The target is a SiaC family regulatory phosphoprotein domain-containing protein, possibly a single domain of it: MQNLFIEGTDTTPLIDFYTNGKLLIKGRSLPEDVHKFYEPVFYWIKKLEAETVKFDVKMEYINTSSTKKILNLLIELENNTNIKNIEINWFYEDDDFDMLDLGEMYEINLERSTFTLIETVDLF

The starting design is an 80-residue minibinder: GEEERLEELKEDLQVIRNKIERALDTPDVPRYLKKLRRNLSFLEVAAKGLKPENGEEIRKTVEELREKVDKIEEEYKASQ

Predicted starting complex, target first:
Amino acid sequence: MQNLFIEGTDTTPLIDFYTNGKLLIKGRSLPEDVHKFYEPVFYWIKKLEAETVKFDVKMEYINTSSTKKILNLLIELENNTNIKNIEINWFYEDDDFDMLDLGEMYEINLERSTFTLIETVDLF
Amino acid sequence: GEEERLEELKEDLQVIRNKIERALDTPDVPRYLKKLRRNLSFLEVAAKGLKPENGEEIRKTVEELREKVDKIEEEYKASQ
């Protein structure tokens, strides 16, 4: 199993995932085909064998179809029985109440992840 | 396919339209409007691969929403 790297574009986020459980998603998500973009990301998460995951989420914009996909990605981490500890760090800019509200919505839908909302200045 | 992509872009633009309609109720109106303009630009870029008539429909909606943002900004400034 290798690290997963997908370079960010204007409409798709950077994916920077390490087999030791250090995960980063950053940028904007409005892909032309949301299923096609995220399929390799789901496949990778299903095979991850790290005991601890630390997932930093730094999103500037998430469109409607990506909102559901990213929640399902977080749930997929919880469904992976290899992973004993899941830390999710949700970064949002101060005054970005839309991104804060989305993070709170994700937190409510997760069962065993430690979900931390991290307010920042000048995240992008 | 293209019809599905077109419908997703329309849905995303409708979400932004709803946010524009409530923008004056946010704690930092100028910053919120700046974010909405930025998000409209992302959607405009996302539409570039569509057939000409479908891309034009999206571009027209983006411009309509930009005009609404401008009007809200004018209303906000007049109230300060």

The site is mostly loops. An acidic stretch of the target, Glu93 to Asp98, faces binder Lys19, Arg31, Tyr32 and Lys35. Target Arg28, Leu30, Glu60 and Tyr61 surround binder Phe42, while target Asn63 and Thr64 hydrogen-bond with binder Asp12. All structures and binding outcomes here are computed predictions, not measurements.

## Trial 1: E8K

In simulations of the complex, the E8K variant is predicted to bind more favorably than the starting design and becomes the baseline. Both side chains, on helix 1, only graze target Ser65, so contacts do not explain the gain. Reversing the charge may suit this acidic site.

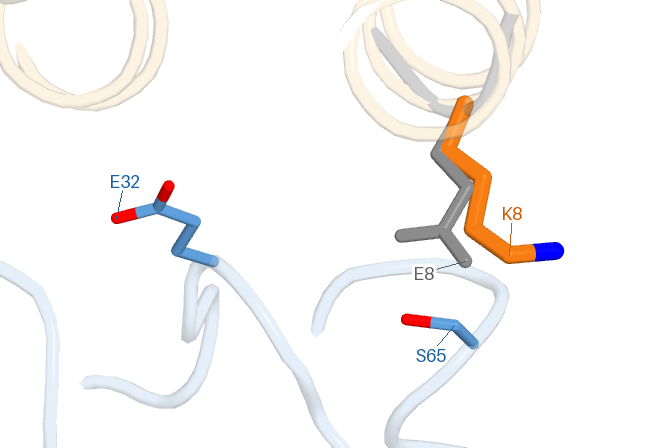
E8K near target Glu32 and Ser65, with the old side chain gray, the new one orange and target residues blue. In every panel, a dashed line is a polar contact in that particular model; some don't hold up in repeat predictions, and the text doesn't count them.

## Trial 2: T26I+Y32H

Modelled with the target, T26I+Y32H is seemingly a weaker binder than the baseline and is dropped. Binder Thr26, in a loop, rests against target Phe97, whereas isoleucine finds no lasting contact. On helix 2, Tyr32 packs against target Phe97 and Asp98 and hydrogen-bonds to the latter, which the shorter histidine scarcely reaches. Either loss could be responsible.

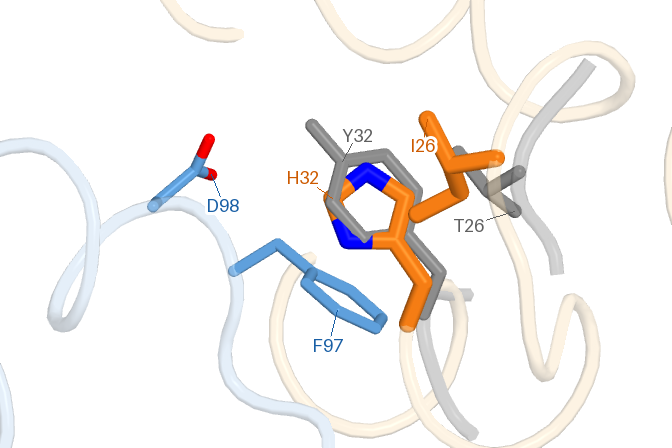
T26I and Y32H beside target Phe97 and Asp98.

## Trial 3: R5Q+L43H

For R5Q+L43H, we'd expect weaker binding, so the baseline stands. Gln5 on helix 1 still touches target Glu32 but lacks arginine's salt bridge. His43 on helix 2 presses against target Leu30 and Tyr61, which leucine only brushes, and binder Ala46 loses its contact with that Leu30. The cost may lie in the missing charge or in a polar ring meeting hydrophobic surface.

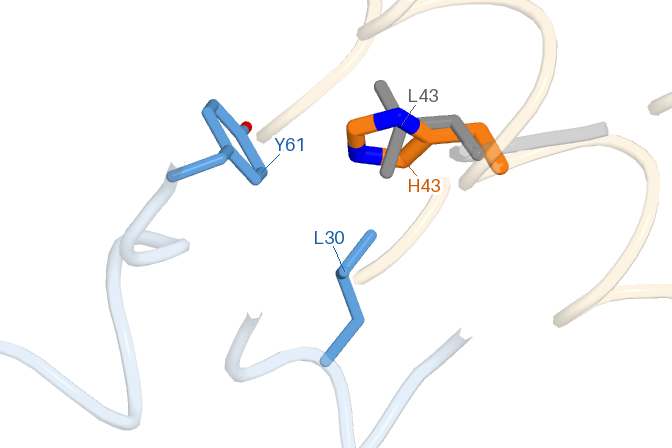
L43H beside target Leu30 and Tyr61.

## Trial 4: Y32Q+R38Y

Swap in Y32Q+R38Y and predicted binding ends up far weaker, leaving the baseline unchanged. These helix 2 substitutions remove both the ring lying against target Phe97 and Asp98 and the charge paired with target Glu60. The variant cannot be placed reliably, so its contacts are unknown.

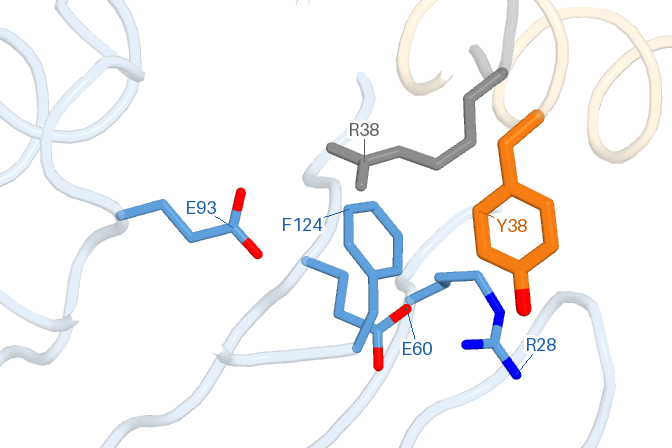
R38Y with target Arg28, Glu60, Glu93 and Phe124.

## Trial 5: K35R

In simulations, K35R is predicted to bind more favorably than the baseline and replaces it. Lys35 on helix 2 forms salt bridges with target Asp96 and Asp98. Arginine pairs with target Glu93, Asp95 and Asp96, while binder Arg22 takes up Asp98. The broad guanidinium group probably spans the clustered carboxylates better than lysine's compact amine.

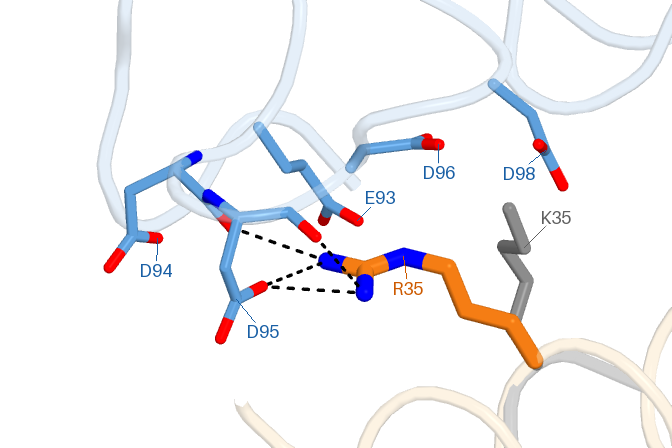
K35R among target Glu93, Asp94, Asp95, Asp96 and Asp98.

## Trial 6: R5M+K19R

The modelled R5M+K19R variant appears to bind more weakly than the baseline and is set aside. On helix 1, Met5 touches target Glu32 without the former salt bridge, while Arg19 preserves lysine's pairing with target Asp98. Binder Arg38 gains a salt bridge to target Glu93 but loses a hydrogen bond to the Glu60 backbone, and binder Arg22 and Ala46 also lose contacts. Neither substitution can be blamed alone.

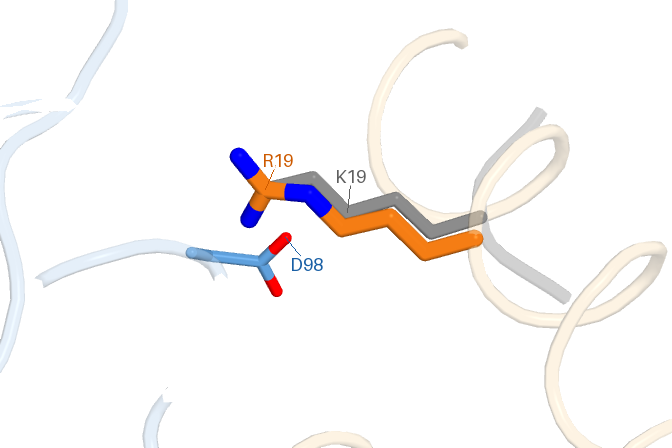
K19R beside target Asp98.

## Trial 7: R35T

For R35T, we'd expect weaker binding than the baseline's, so Arg35 stays. Threonine merely skims target Asp95 and Asp96, giving up the salt bridges to them and to Glu93. Binder Arg38 picks up target Glu93, but binder Arg22 releases Asp98. Together with the lysine result, this suggests that position 35 needs both charge and reach.

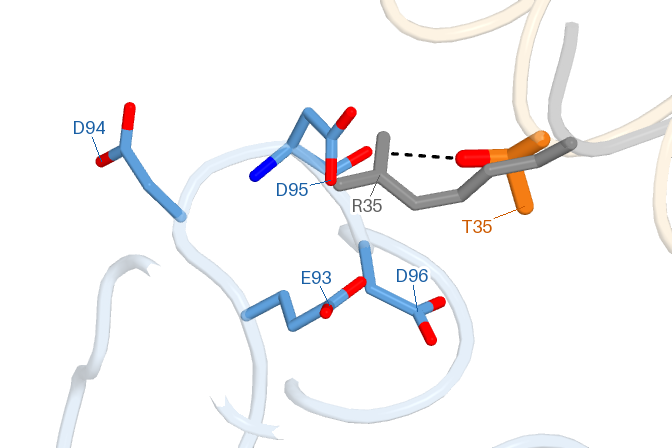
R35T with target Glu93, Asp94, Asp95 and Asp96.

## Trial 8: V29P+N39D

Swap in V29P+N39D and the design is predicted to bind much like the baseline, which is retained. On helix 2, position 29 makes no persistent target contact either way, and Asp39 lies against target Tyr61 as asparagine does. Their similar shapes may explain the tolerance.

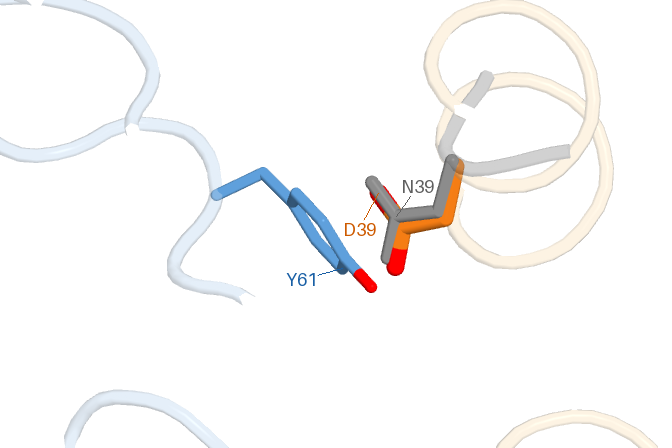
N39D beside target Tyr61.

## Trial 9: Y32K+L43K

In simulations, Y32K+L43K is predicted to bind far less favorably than the baseline and is discarded. Binder Tyr32 hydrogen-bonds to target Asp98 and binder Leu43 lightly touches target Leu30 and Tyr61, but the variant has no dependable placement for comparison. Positive charge apparently cannot stand in for one or both of these side chains, even at an acidic site.

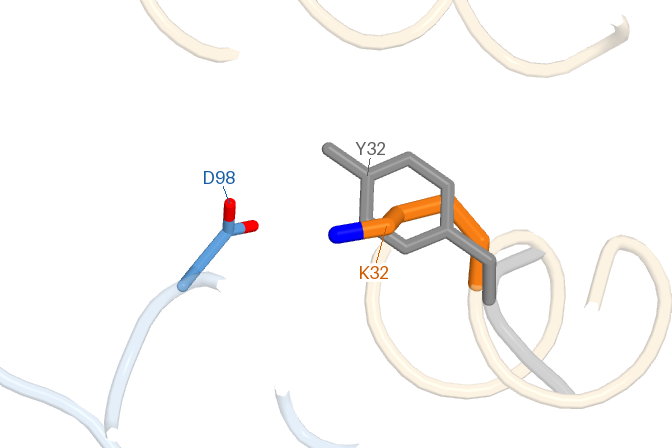
Y32K near target Asp98, with the variant overlaid on the earlier design's pose.

## Trial 10: K19R+K68L

Modelled in the complex, K19R+K68L is seemingly a stronger binder and becomes the baseline. Binder Arg19 keeps the salt bridge to target Asp98, and position 68 on helix 3 makes no steady contact before or after. Binder Asp28 no longer sits close to the like-charged target Asp95, although binder Arg22 loses its salt bridge and Arg38 its hydrogen bond to the target backbone. K19R also appears in the variant set aside in trial 6, so the accompanying substitution seems to matter, and the credit remains unassigned.

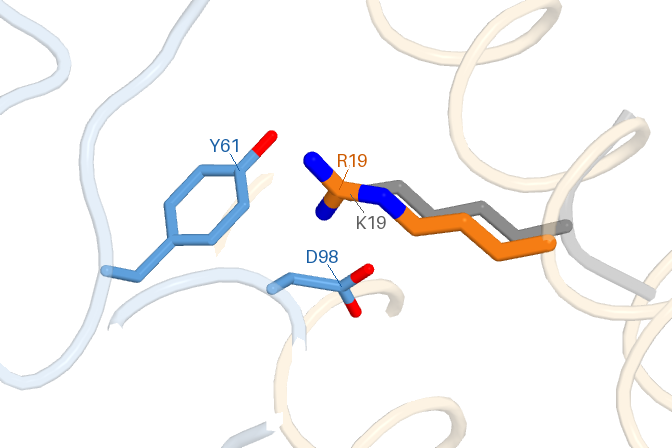
K19R with target Tyr61 and Asp98.

## Trial 11: R19D

For R19D, we'd expect weaker binding, and the baseline keeps Arg19. Aspartate replaces the salt bridge to target Asp98 with a nearby like charge, making repulsion the likely cause. Binder Arg22 pairs with Asp98 again, but binder Tyr32 and Leu43 lose packing, and binder Asp28 is once more near target Asp95.

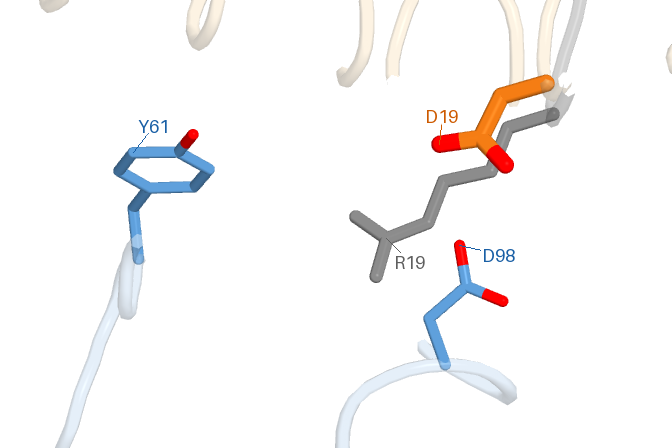
R19D with target Tyr61 and Asp98.

## Trial 12: D12Y+R31Y

Swap in D12Y+R31Y and the result is a far weaker predicted binder, so the baseline holds. Asp12 on helix 1 gives up its hydrogen bonds to target Asn63 and Thr64, and Arg31 on helix 2 its salt bridges to target Asp94 and Asp95. The binder docks differently, with Tyr12 against target Met105 and Ile108 and Tyr31 just reaching target Asp98. The original polar contacts may help set its orientation.

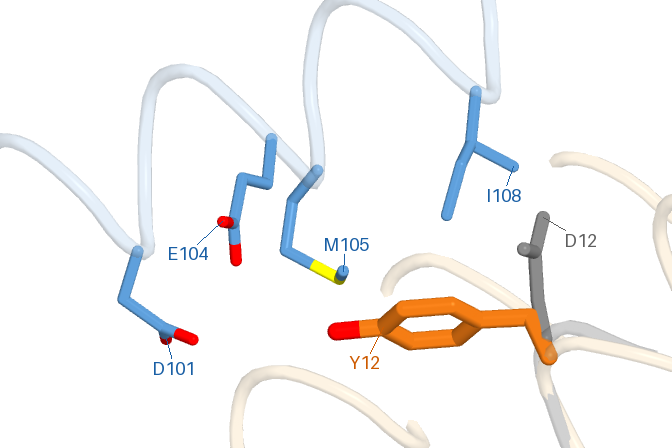
D12Y near target Asp101, Glu104, Met105 and Ile108, with the old binder overlaid on the new pose.

## Trial 13: A46M

In simulations, A46M is predicted to bind about as favorably as the baseline and is not kept. Methionine on helix 2 extends alanine's contact with target Leu30 to Thr11 and Glu32. However, binder Phe42 and Leu43 come off Leu30, with Leu43 shifting to target Tyr61, so gains and losses plausibly cancel.

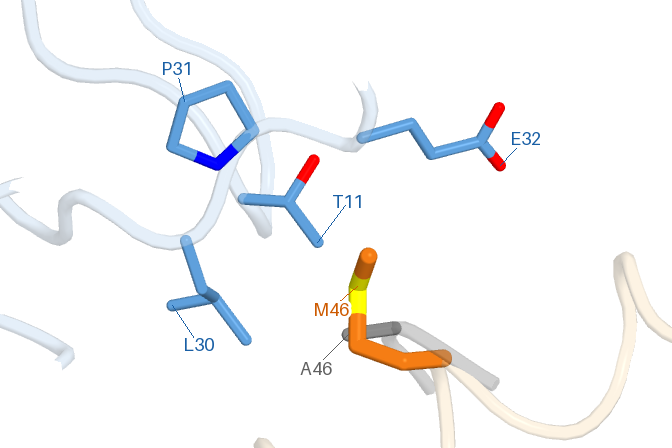
A46M among target Thr11, Leu30, Pro31 and Glu32.

## Trial 14: R19H+N39Y

The modelled R19H+N39Y variant seems little different from the baseline, which stays. Binder His19 touches target Asp98 without a salt bridge. Binder Tyr39 keeps the contact with target Tyr61 and adds a hydrogen bond to the Glu60 backbone, while binder Phe42 and Leu43 leave target Leu30. The new bond may offset the losses, but neither substitution is tested alone.

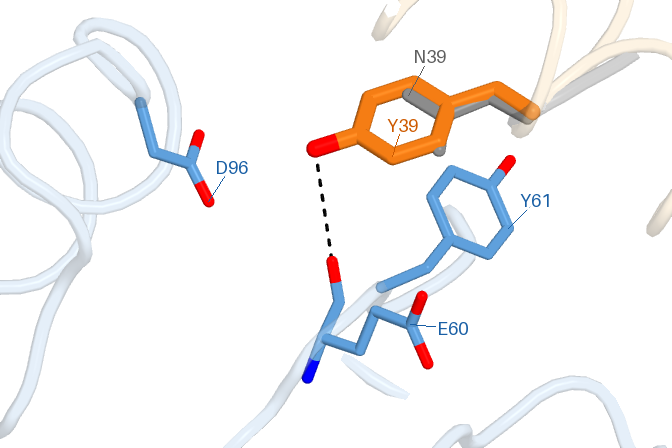
N39Y with target Glu60, Tyr61 and Asp96.

## Trial 15: D12N+F42W

For D12N+F42W, we'd expect far weaker binding than the baseline's, and neither is carried forward. Binder Asn12 retains hydrogen bonds to target Thr64 but loses the one to Asn63. Binder Trp42 gives up phenylalanine's packing against target Glu60 and Tyr61, instead touching Asp10 and hydrogen-bonding to Glu60. The missing carboxylate, the bulkier ring or both could account for the drop.

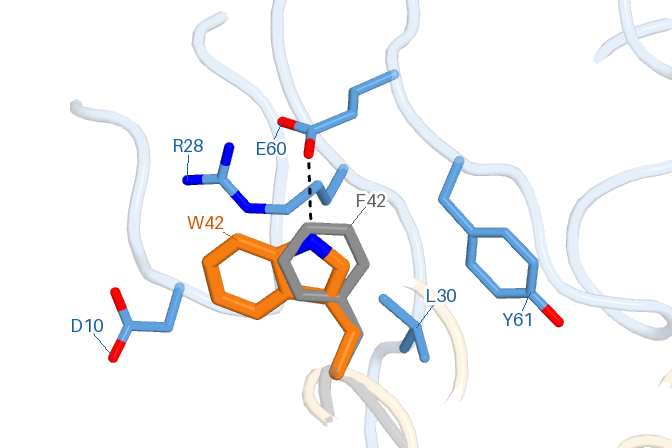
F42W among target Asp10, Arg28, Leu30, Glu60 and Tyr61.

## Trial 16: L9R+V69A

Swap in L9R+V69A and predicted binding ends up stronger than the baseline's, so both are kept. On helix 1, Leu9 has no stable target contact, whereas arginine hydrogen-bonds to the backbone of target Leu30. Position 69 on helix 3 stays out of the interface. The new bond and charge may outweigh binder Arg5 losing its salt bridge and binder Phe42 and Ala46 leaving Leu30, though V69A could also contribute.

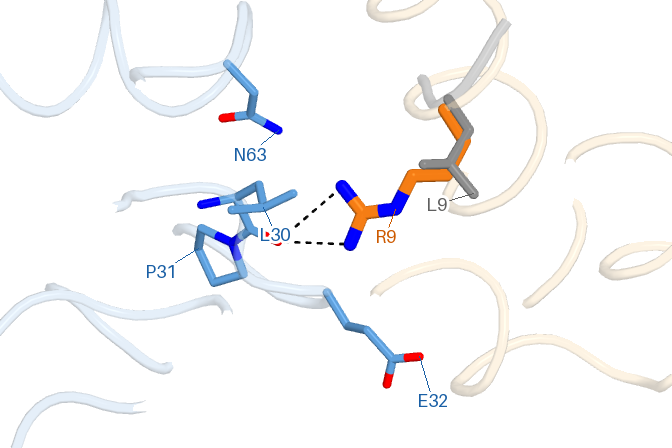
L9R with target Leu30, Pro31, Glu32 and Asn63.

## The final design

The best design carries E8K+L9R+K19R+K35R+K68L+V69A and is predicted to bind far better than the start, with a confidently modelled interface: GEEERLEKRKEDLQVIRNRIERALDTPDVPRYLKRLRRNLSFLEVAAKGLKPENGEEIRKTVEELRELADKIEEEYKASQ

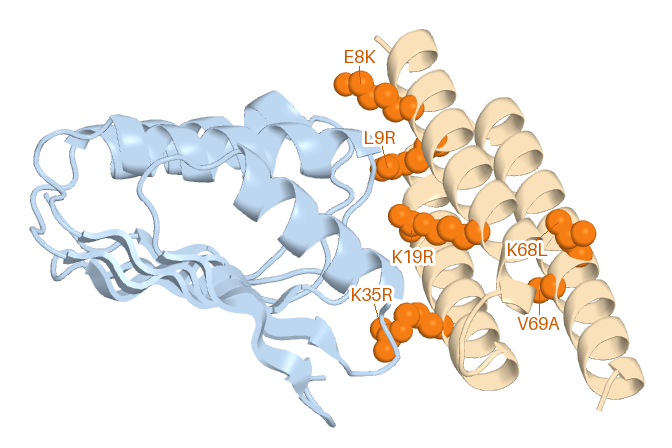
The final complex, with the target pale blue, the binder pale orange and side chains that differ from the start as orange spheres.

## What the target wants

The predictions favor long, positive side chains facing the target's acidic stretch. The clearest case is arginine at binder position 35, flanked by Arg19 and Arg31. Lysine is favored over glutamate at binder position 8, and Arg9 may help by reaching the target backbone.

They also favor keeping binder Asp12 against target Asn63 and Thr64, Tyr32 against target Phe97 and Asp98, Arg38 against target Glu60, and Phe42 against target Arg28 and Tyr61. Evidence for these, as for Arg31, comes only from paired substitutions. Binder positions 29, 39 and 46 appear more tolerant.

The modelled results argue against an acid at binder position 19 or a short, neutral side chain at 35. With less certainty, they also discourage replacing Arg5 with a neutral residue, putting histidine or lysine at 43, or enlarging Phe42 to tryptophan.